Mutating a minibinder against an Asgard CBS domain protein

The target is a CBS domain-containing protein from the Asgard group.

Target sequence: MAGSAHDMSVRDIMTSQVVTMPPDATALDVAKSMTKADISSIIVVSRERPVGIITEEDLVRRVIARELDPQTTKANQIMSSPLIHVTMDTSLTEAMRVMARSGIRRVAVLKNDSLVGIVTSRDILRWSPELIDILVESLRMKADGMQRPFDEEEEEDEVVAYGGICDNCGEYSTDLVMEDGRYLCEACRS

Starting binder: NFLEEFGFKNPEEMLDGLLDLLERLEDIVEDIIERAPEGDREKYFEQLEAIARMIRDFFREIRQ

Co-folded model of the target and the binder:
Amino acid sequence: MAGSAHDMSVRDIMTSQVVTMPPDATALDVAKSMTKADISSIIVVSRERPVGIITEEDLVRRVIARELDPQTTKANQIMSSPLIHVTMDTSLTEAMRVMARSGIRRVAVLKNDSLVGIVTSRDILRWSPELIDILVESLRMKADGMQRPFDEEEEEDEVVAYGGICDNCGEYSTDLVMEDGRYLCEACRS
Amino acid sequence: NFLEEFGFKNPEEMLDGLLDLLERLEDIVEDIIERAPEGDREKYFEQLEAIARMIRDFFREIRQ
Repeated sequence: MAGSAHDMSVRDIMTSQVVTMPPDATALDVAKSMTKADISSIIVVSRERPVGIITEEDLVRRVIARELDPQTTKANQIMSSPLIHVTMDTSLTEAMRVMARSGIRRVAVLKNDSLVGIVTSRDILRWSPELIDILVESLRMKADGMQRPFDEEEEEDEVVAYGGICDNCGEYSTDLVMEDGRYLCEACRS
Repeated sequence: NFLEEFGFKNPEEMLDGLLDLLERLEDIVEDIIERAPEGDREKYFEQLEAIARMIRDFFREIRQ
């Protein structure tokens, strides 16, 4: 048995109080919100639809280091989008796999297309430290140049789910998939 | 008891420190994956796996 990770889902450990900002908030507003709430990331929400994430590192790299004016640079210009997400029922193991494959340490949690939380790999490891092996294996595969080990077929969780604006039709979707350099909703791909 | 032997009063503080170390080692490994000779890479993975084992052992000793 792989331990408690198979019995727990993201809902059991996620942070449900998520600080959000609108896409036209300035980078300065974002920085002030992070400082006031003592948090290192915020979710960008447009008309109640989560579309992106900004971290403290993003402010440094995309605003300060680029010498952009924080009073005029907008959140939607510097956020990471579309938003990688999981659902409340996603297992800790699967959430850890999503984070490892995507190179991120935090992921938004949606329920019925609504933002309900955020979970970090740190949160997962506090409850299921054996899942460290997922991180180590991912790093070894990257070091060996392997993207996939020998065409494995147990990857029903290989597809990362994205939330945001479809690059073809302009509609919001929480089921965007990367296809040929574009993020497409179900109607626009295939 | 691991906490008692090292004088930690709060298991959360010790866990936070171990997770901070794990994250820093992860960043180091990612930075050098393509640059370092394979032997140097294996040394860093041995360190990463040792830290991972320490974290797992720590949890087994303090978890109910």

All structures and binding changes here are computational predictions, not measurements.

1. Ile55Glu puts a charge on the binder's third helix, where isoleucine grazes the target's Pro129 and Ile132. Built from the starting design, our first baseline, this variant is predicted to be the weaker binder. It cannot be placed reliably on the target, perhaps because a carboxylate is costly to bury beside nonpolar residues. The baseline stands.

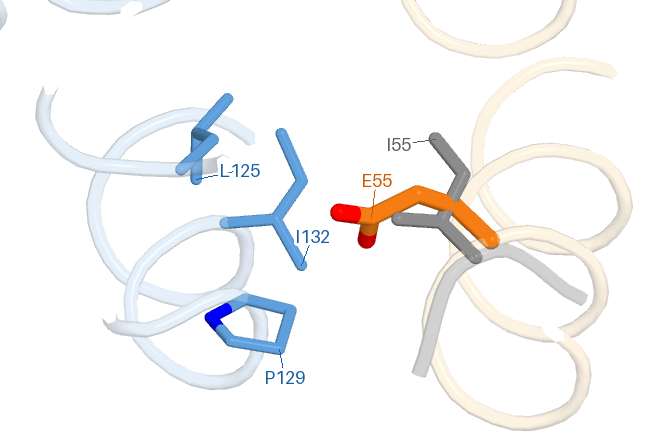
Ile55Glu beside target Leu125, Pro129 and Ile132, with the old side chain gray, the new one orange and target residues blue. In every panel, a dashed line is a polar contact in that particular model; the text goes by what most predictions agree on, which may be fewer bonds.

2. Glu42Pro replaces a helix 3 glutamate that forms a salt bridge with target Arg140. With this mutation, the binder's modelled grip is about the same. Proline makes no steady contact, and nearby contacts with target Leu139 and Ala143 lapse, so this bridge appears dispensable. The mutation is not kept.

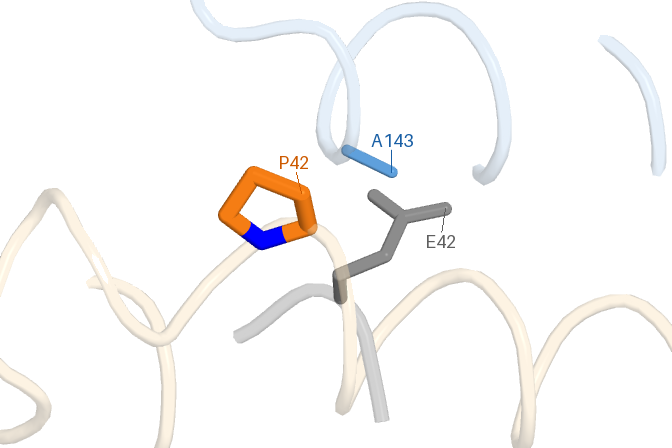
Glu42Pro near target Ala143, with the old binder laid onto the new pose.

3. Arg56Asn shortens a helix 3 residue that lies against target Pro129 and Glu130 and pairs with Asp133. The mutation is expected to leave affinity intact. Asparagine hydrogen-bonds to the backbone of Glu130, which may offset the lost salt bridge. The baseline keeps arginine.

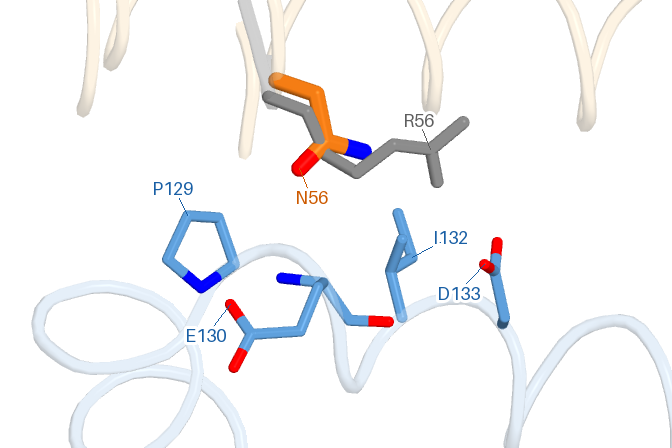
Arg56Asn with target Pro129, Glu130, Ile132 and Asp133.

4. Glu23Arg reverses a charge on helix 2, where glutamate contacts target Arg105 and pairs with Arg122. The variant ends up binding about as well as before in the prediction, and is set aside. The new arginine sits near the like charge of Arg105, and binder Asp20 loses its bridge to Arg122. These contacts do not explain the tolerance.

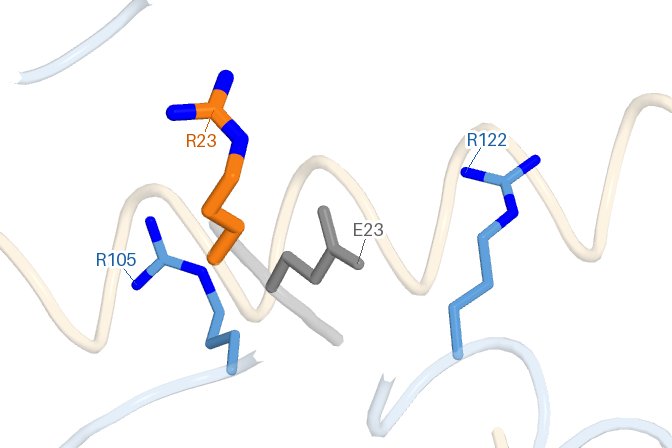
Glu23Arg with target Arg105 and Arg122.

5. Phe45Thr removes a helix 3 ring that rests on target Leu139, Arg140 and Ala143. Computed binding is flat against the baseline, which stays. Threonine only brushes Arg140, Ala143 and Asp144, suggesting that the ring contributes little overall despite its contacts.

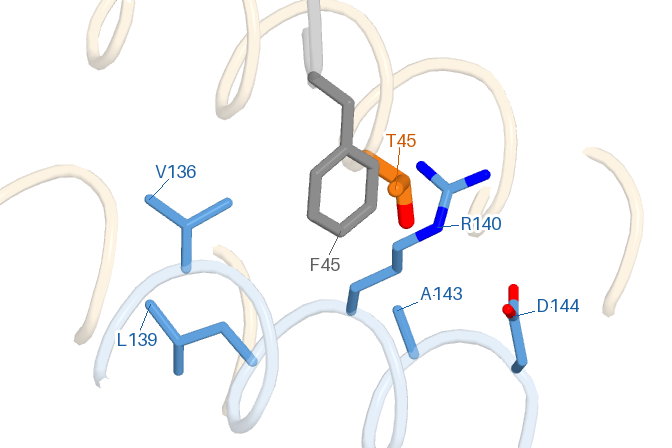
Phe45Thr with target Val136, Leu139, Arg140, Ala143 and Asp144.

6. Phe45Met exchanges the same ring for a flexible, nonpolar chain. The predicted result is a gain in binding, and this variant becomes the baseline. Methionine touches the same three target residues as phenylalanine, while binder Arg41 now also leans on target Ala143. A pliable chain may simply fit this surface more comfortably.

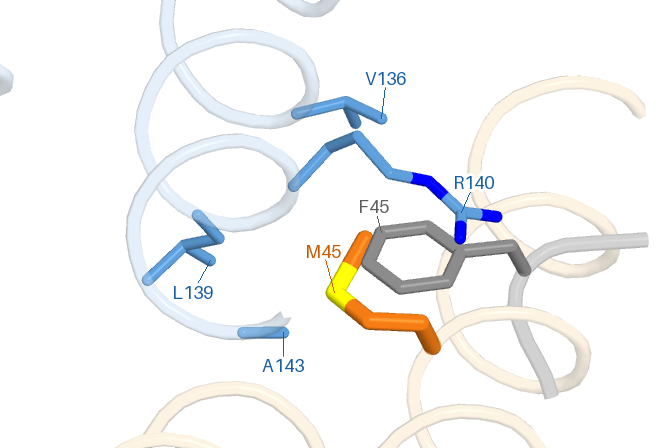
Phe45Met with target Val136, Leu139, Arg140 and Ala143.

7. Leu15Gln + Asp16Tyr + Ile55Phe alters both contacting helices. On helix 2, Leu15 touches target Arg126 and Asp16 pairs with Arg122 and Arg126; on helix 3, Ile55 meets target Ile132. This variant is predicted to be a weaker binder than the baseline, and is dropped. No trustworthy pose emerges. Lost charge pairing or crowding by the new rings could be responsible, but no one mutation can be blamed.

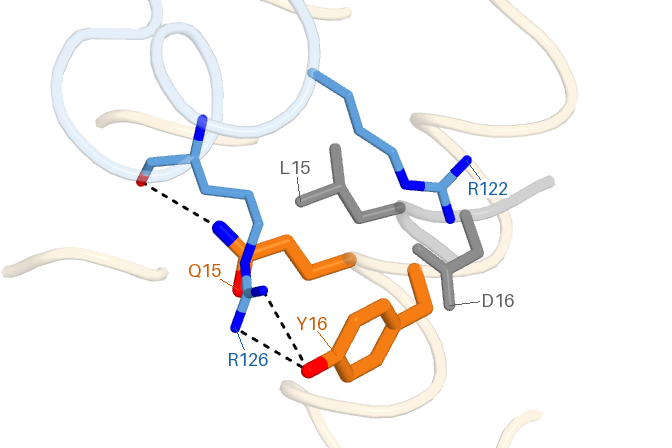
Asp16Tyr and Leu15Gln with target Arg122 and Arg126.

8. Leu22Phe enlarges a helix 2 residue seated against target Ile132 and Leu135. With it, the binder is predicted to grip better, and the mutation joins the baseline. The ring keeps both contacts and reaches Val136, while binder Phe59 picks up target Leu125. Fuller coverage of this hydrophobic patch probably outweighs the packing lost at binder Leu15 and Glu26.

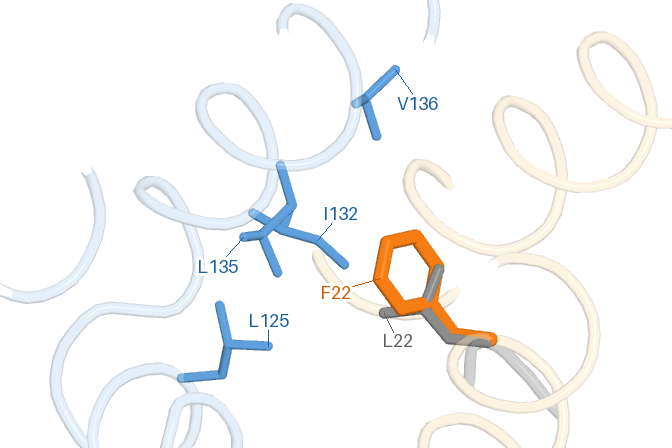
Leu22Phe with target Leu125, Ile132, Leu135 and Val136.

9. Leu48Lys introduces a charge on helix 3, where leucine nestles against target Val136 and Leu139. The mutation is expected to lower affinity sharply and is discarded. The bound arrangement becomes uncertain. Lysine would likely have to shed water against these nonpolar residues, neither of which can compensate its charge.

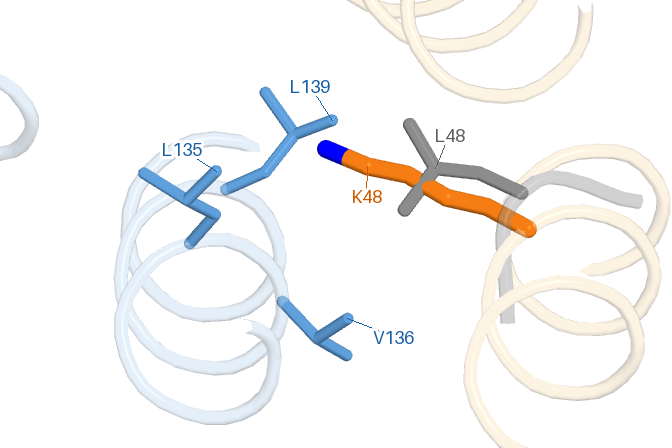
Leu48Lys with target Leu135, Val136 and Leu139.

10. Asp16Asn + Glu26Gln + Arg56Lys neutralizes two helix 2 acids and exchanges a helix 3 base. In the baseline, Asp16 pairs with target Arg126, Glu26 pairs with target Arg105 and touches Leu139, and Arg56 pairs with target Asp133 and touches Ile132. The variant ends up binding better in the prediction, so all three mutations carry forward. Asn16 hydrogen-bonds to Arg126, Gln26 lies against Arg105 and Leu139, and Lys56 keeps the salt bridge while running along Glu130, Ile132 and Asp133. Binder Val29 also reaches Leu139. Amides may be cheaper to bury partly than acids, though the individual contributions remain unresolved.

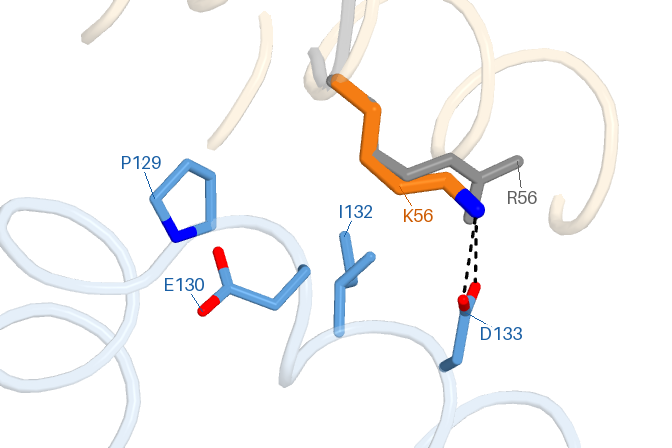
Arg56Lys with target Pro129, Glu130, Ile132 and Asp133.

11. Asp27Gly + Glu42Arg + Met45Lys replaces the acids paired with target Arg105 and Arg140, respectively, and the methionine covering Leu139, Arg140 and Ala143. Computed binding is far down against the baseline, which holds. Gly27 and Arg42 make no lasting contact, Lys45 touches only Arg140, and binder Glu49 loses its bridge to that arginine. Added positive charge probably repels Arg140, and glycine may loosen helix 2, but these effects cannot be separated.

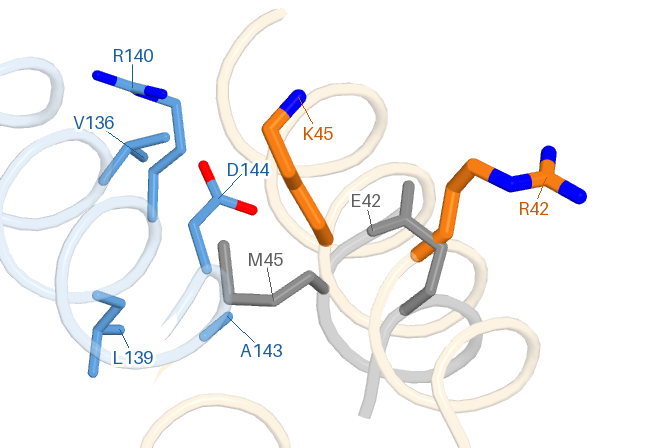
Met45Lys and Glu42Arg with target Val136, Leu139, Arg140, Ala143 and Asp144.

12. Asp31Trp + Arg53Tyr + Arg63Gln changes two residues without steady target contacts, on helices 2 and 3, and an arginine near the binder's end that hydrogen-bonds to the backbone of target Trp127. The predicted result is a loss in binding, and none is kept. Trp31 stays unengaged, Tyr53 meets target Val136, and Gln63 rests on target Pro129. Binder Phe22 trades Val136 for Leu139, which binder Gln26 and Glu30 no longer touch. Either this repacking or the missing hydrogen bond could matter.

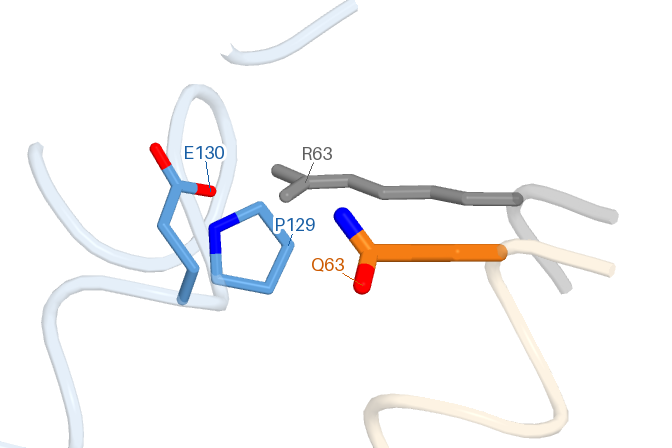
Arg63Gln near target Pro129 and Glu130, with the old binder laid onto the new pose.

13. Arg41Lys lies in the loop between helices 2 and 3, where arginine hydrogen-bonds to the backbone of target Ala143. The mutation is expected to raise affinity and enters the baseline. Lysine packs against Ala143 instead, and binder Glu30 loses touch with target Leu139. The contacts offer no clear reason for the gain.

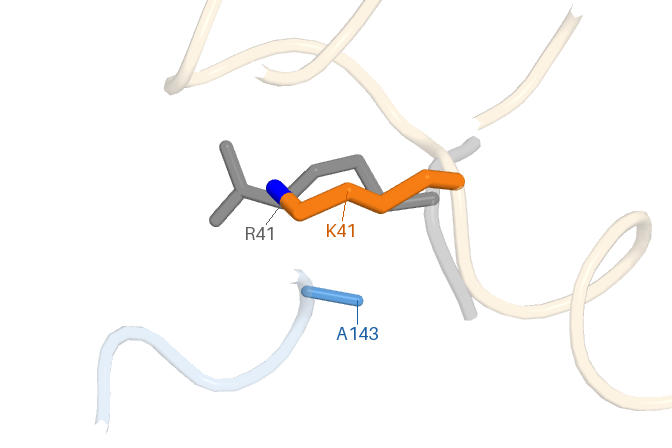
Arg41Lys with target Ala143.

14. Phe59Leu trims a helix 3 side chain spanning target Arg126 and Pro129. The variant ends up binding worse in the prediction, so phenylalanine stays. Leucine reaches only Pro129, suggesting that this end of the interface benefits from the ring's breadth.

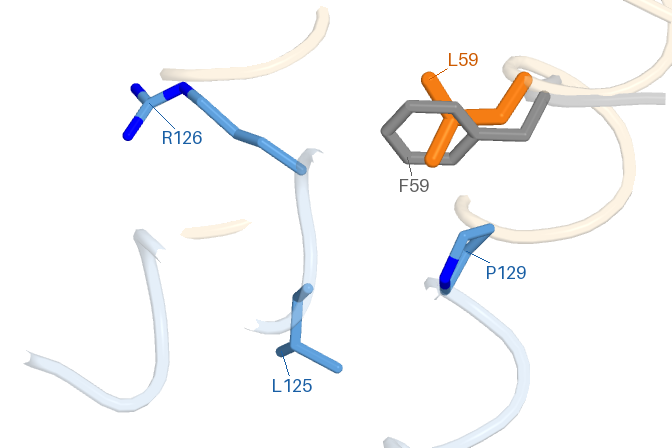
Phe59Leu with target Leu125, Arg126 and Pro129.

15. Met45Leu puts a branched chain where methionine meets target Leu139, Arg140 and Ala143. Computed binding is level with the baseline, which retains methionine. Leucine holds Leu139 and Arg140 but not Ala143, so a medium-sized nonpolar chain seems sufficient.

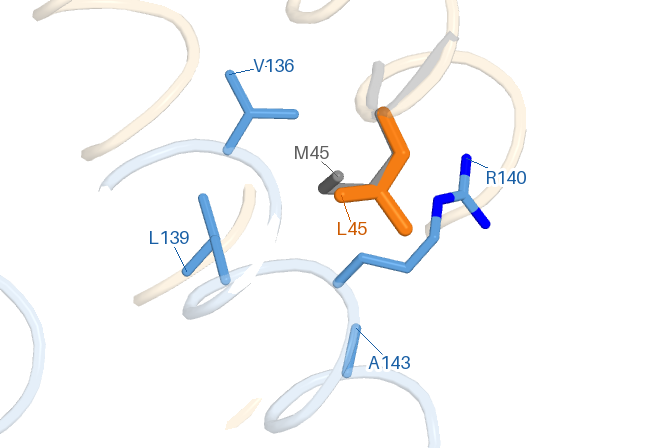
Met45Leu with target Val136, Leu139, Arg140 and Ala143.

The best design carries Asp16Asn + Leu22Phe + Glu26Gln + Arg41Lys + Phe45Met + Arg56Lys. Its interface is modelled with confidence, and it is predicted to bind far better than the start.

Final binder: NFLEEFGFKNPEEMLNGLLDLFERLQDIVEDIIERAPEGDKEKYMEQLEAIARMIKDFFREIRQ

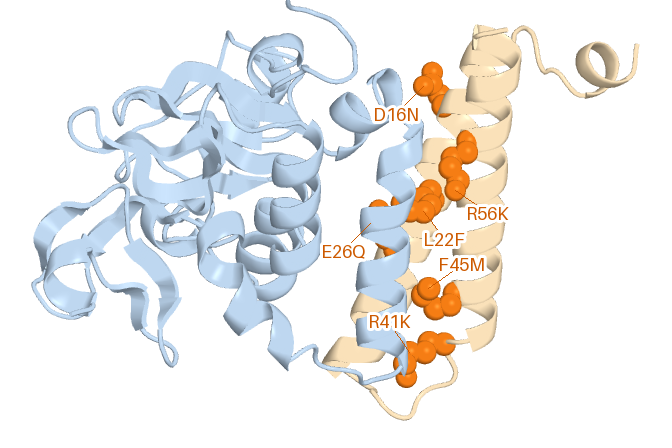
The final complex, with the target pale blue, the binder pale orange and side chains that differ from the start as orange spheres.

Against this target, the predictions favor nonpolar coverage of the helical stripe formed by Pro129, Ile132, Leu135, Val136 and Leu139. On the binder, that means phenylalanine at 22 and 59, leucine at 48, isoleucine at 55, and methionine or leucine at 45. Around this core, they favor lysine at 41 and, as a set, amides at 16 and 26 with lysine at 56. Binder acids at 20, 23, 27, 30, 42 and 49 pair with target Arg105, Arg122 or Arg140, although those at 23 and 42 each appear replaceable. The predictions argue against charge at 48 or 55, trimming the ring at 59, and combining loss of the acid at 27 with positive charges near target Arg140.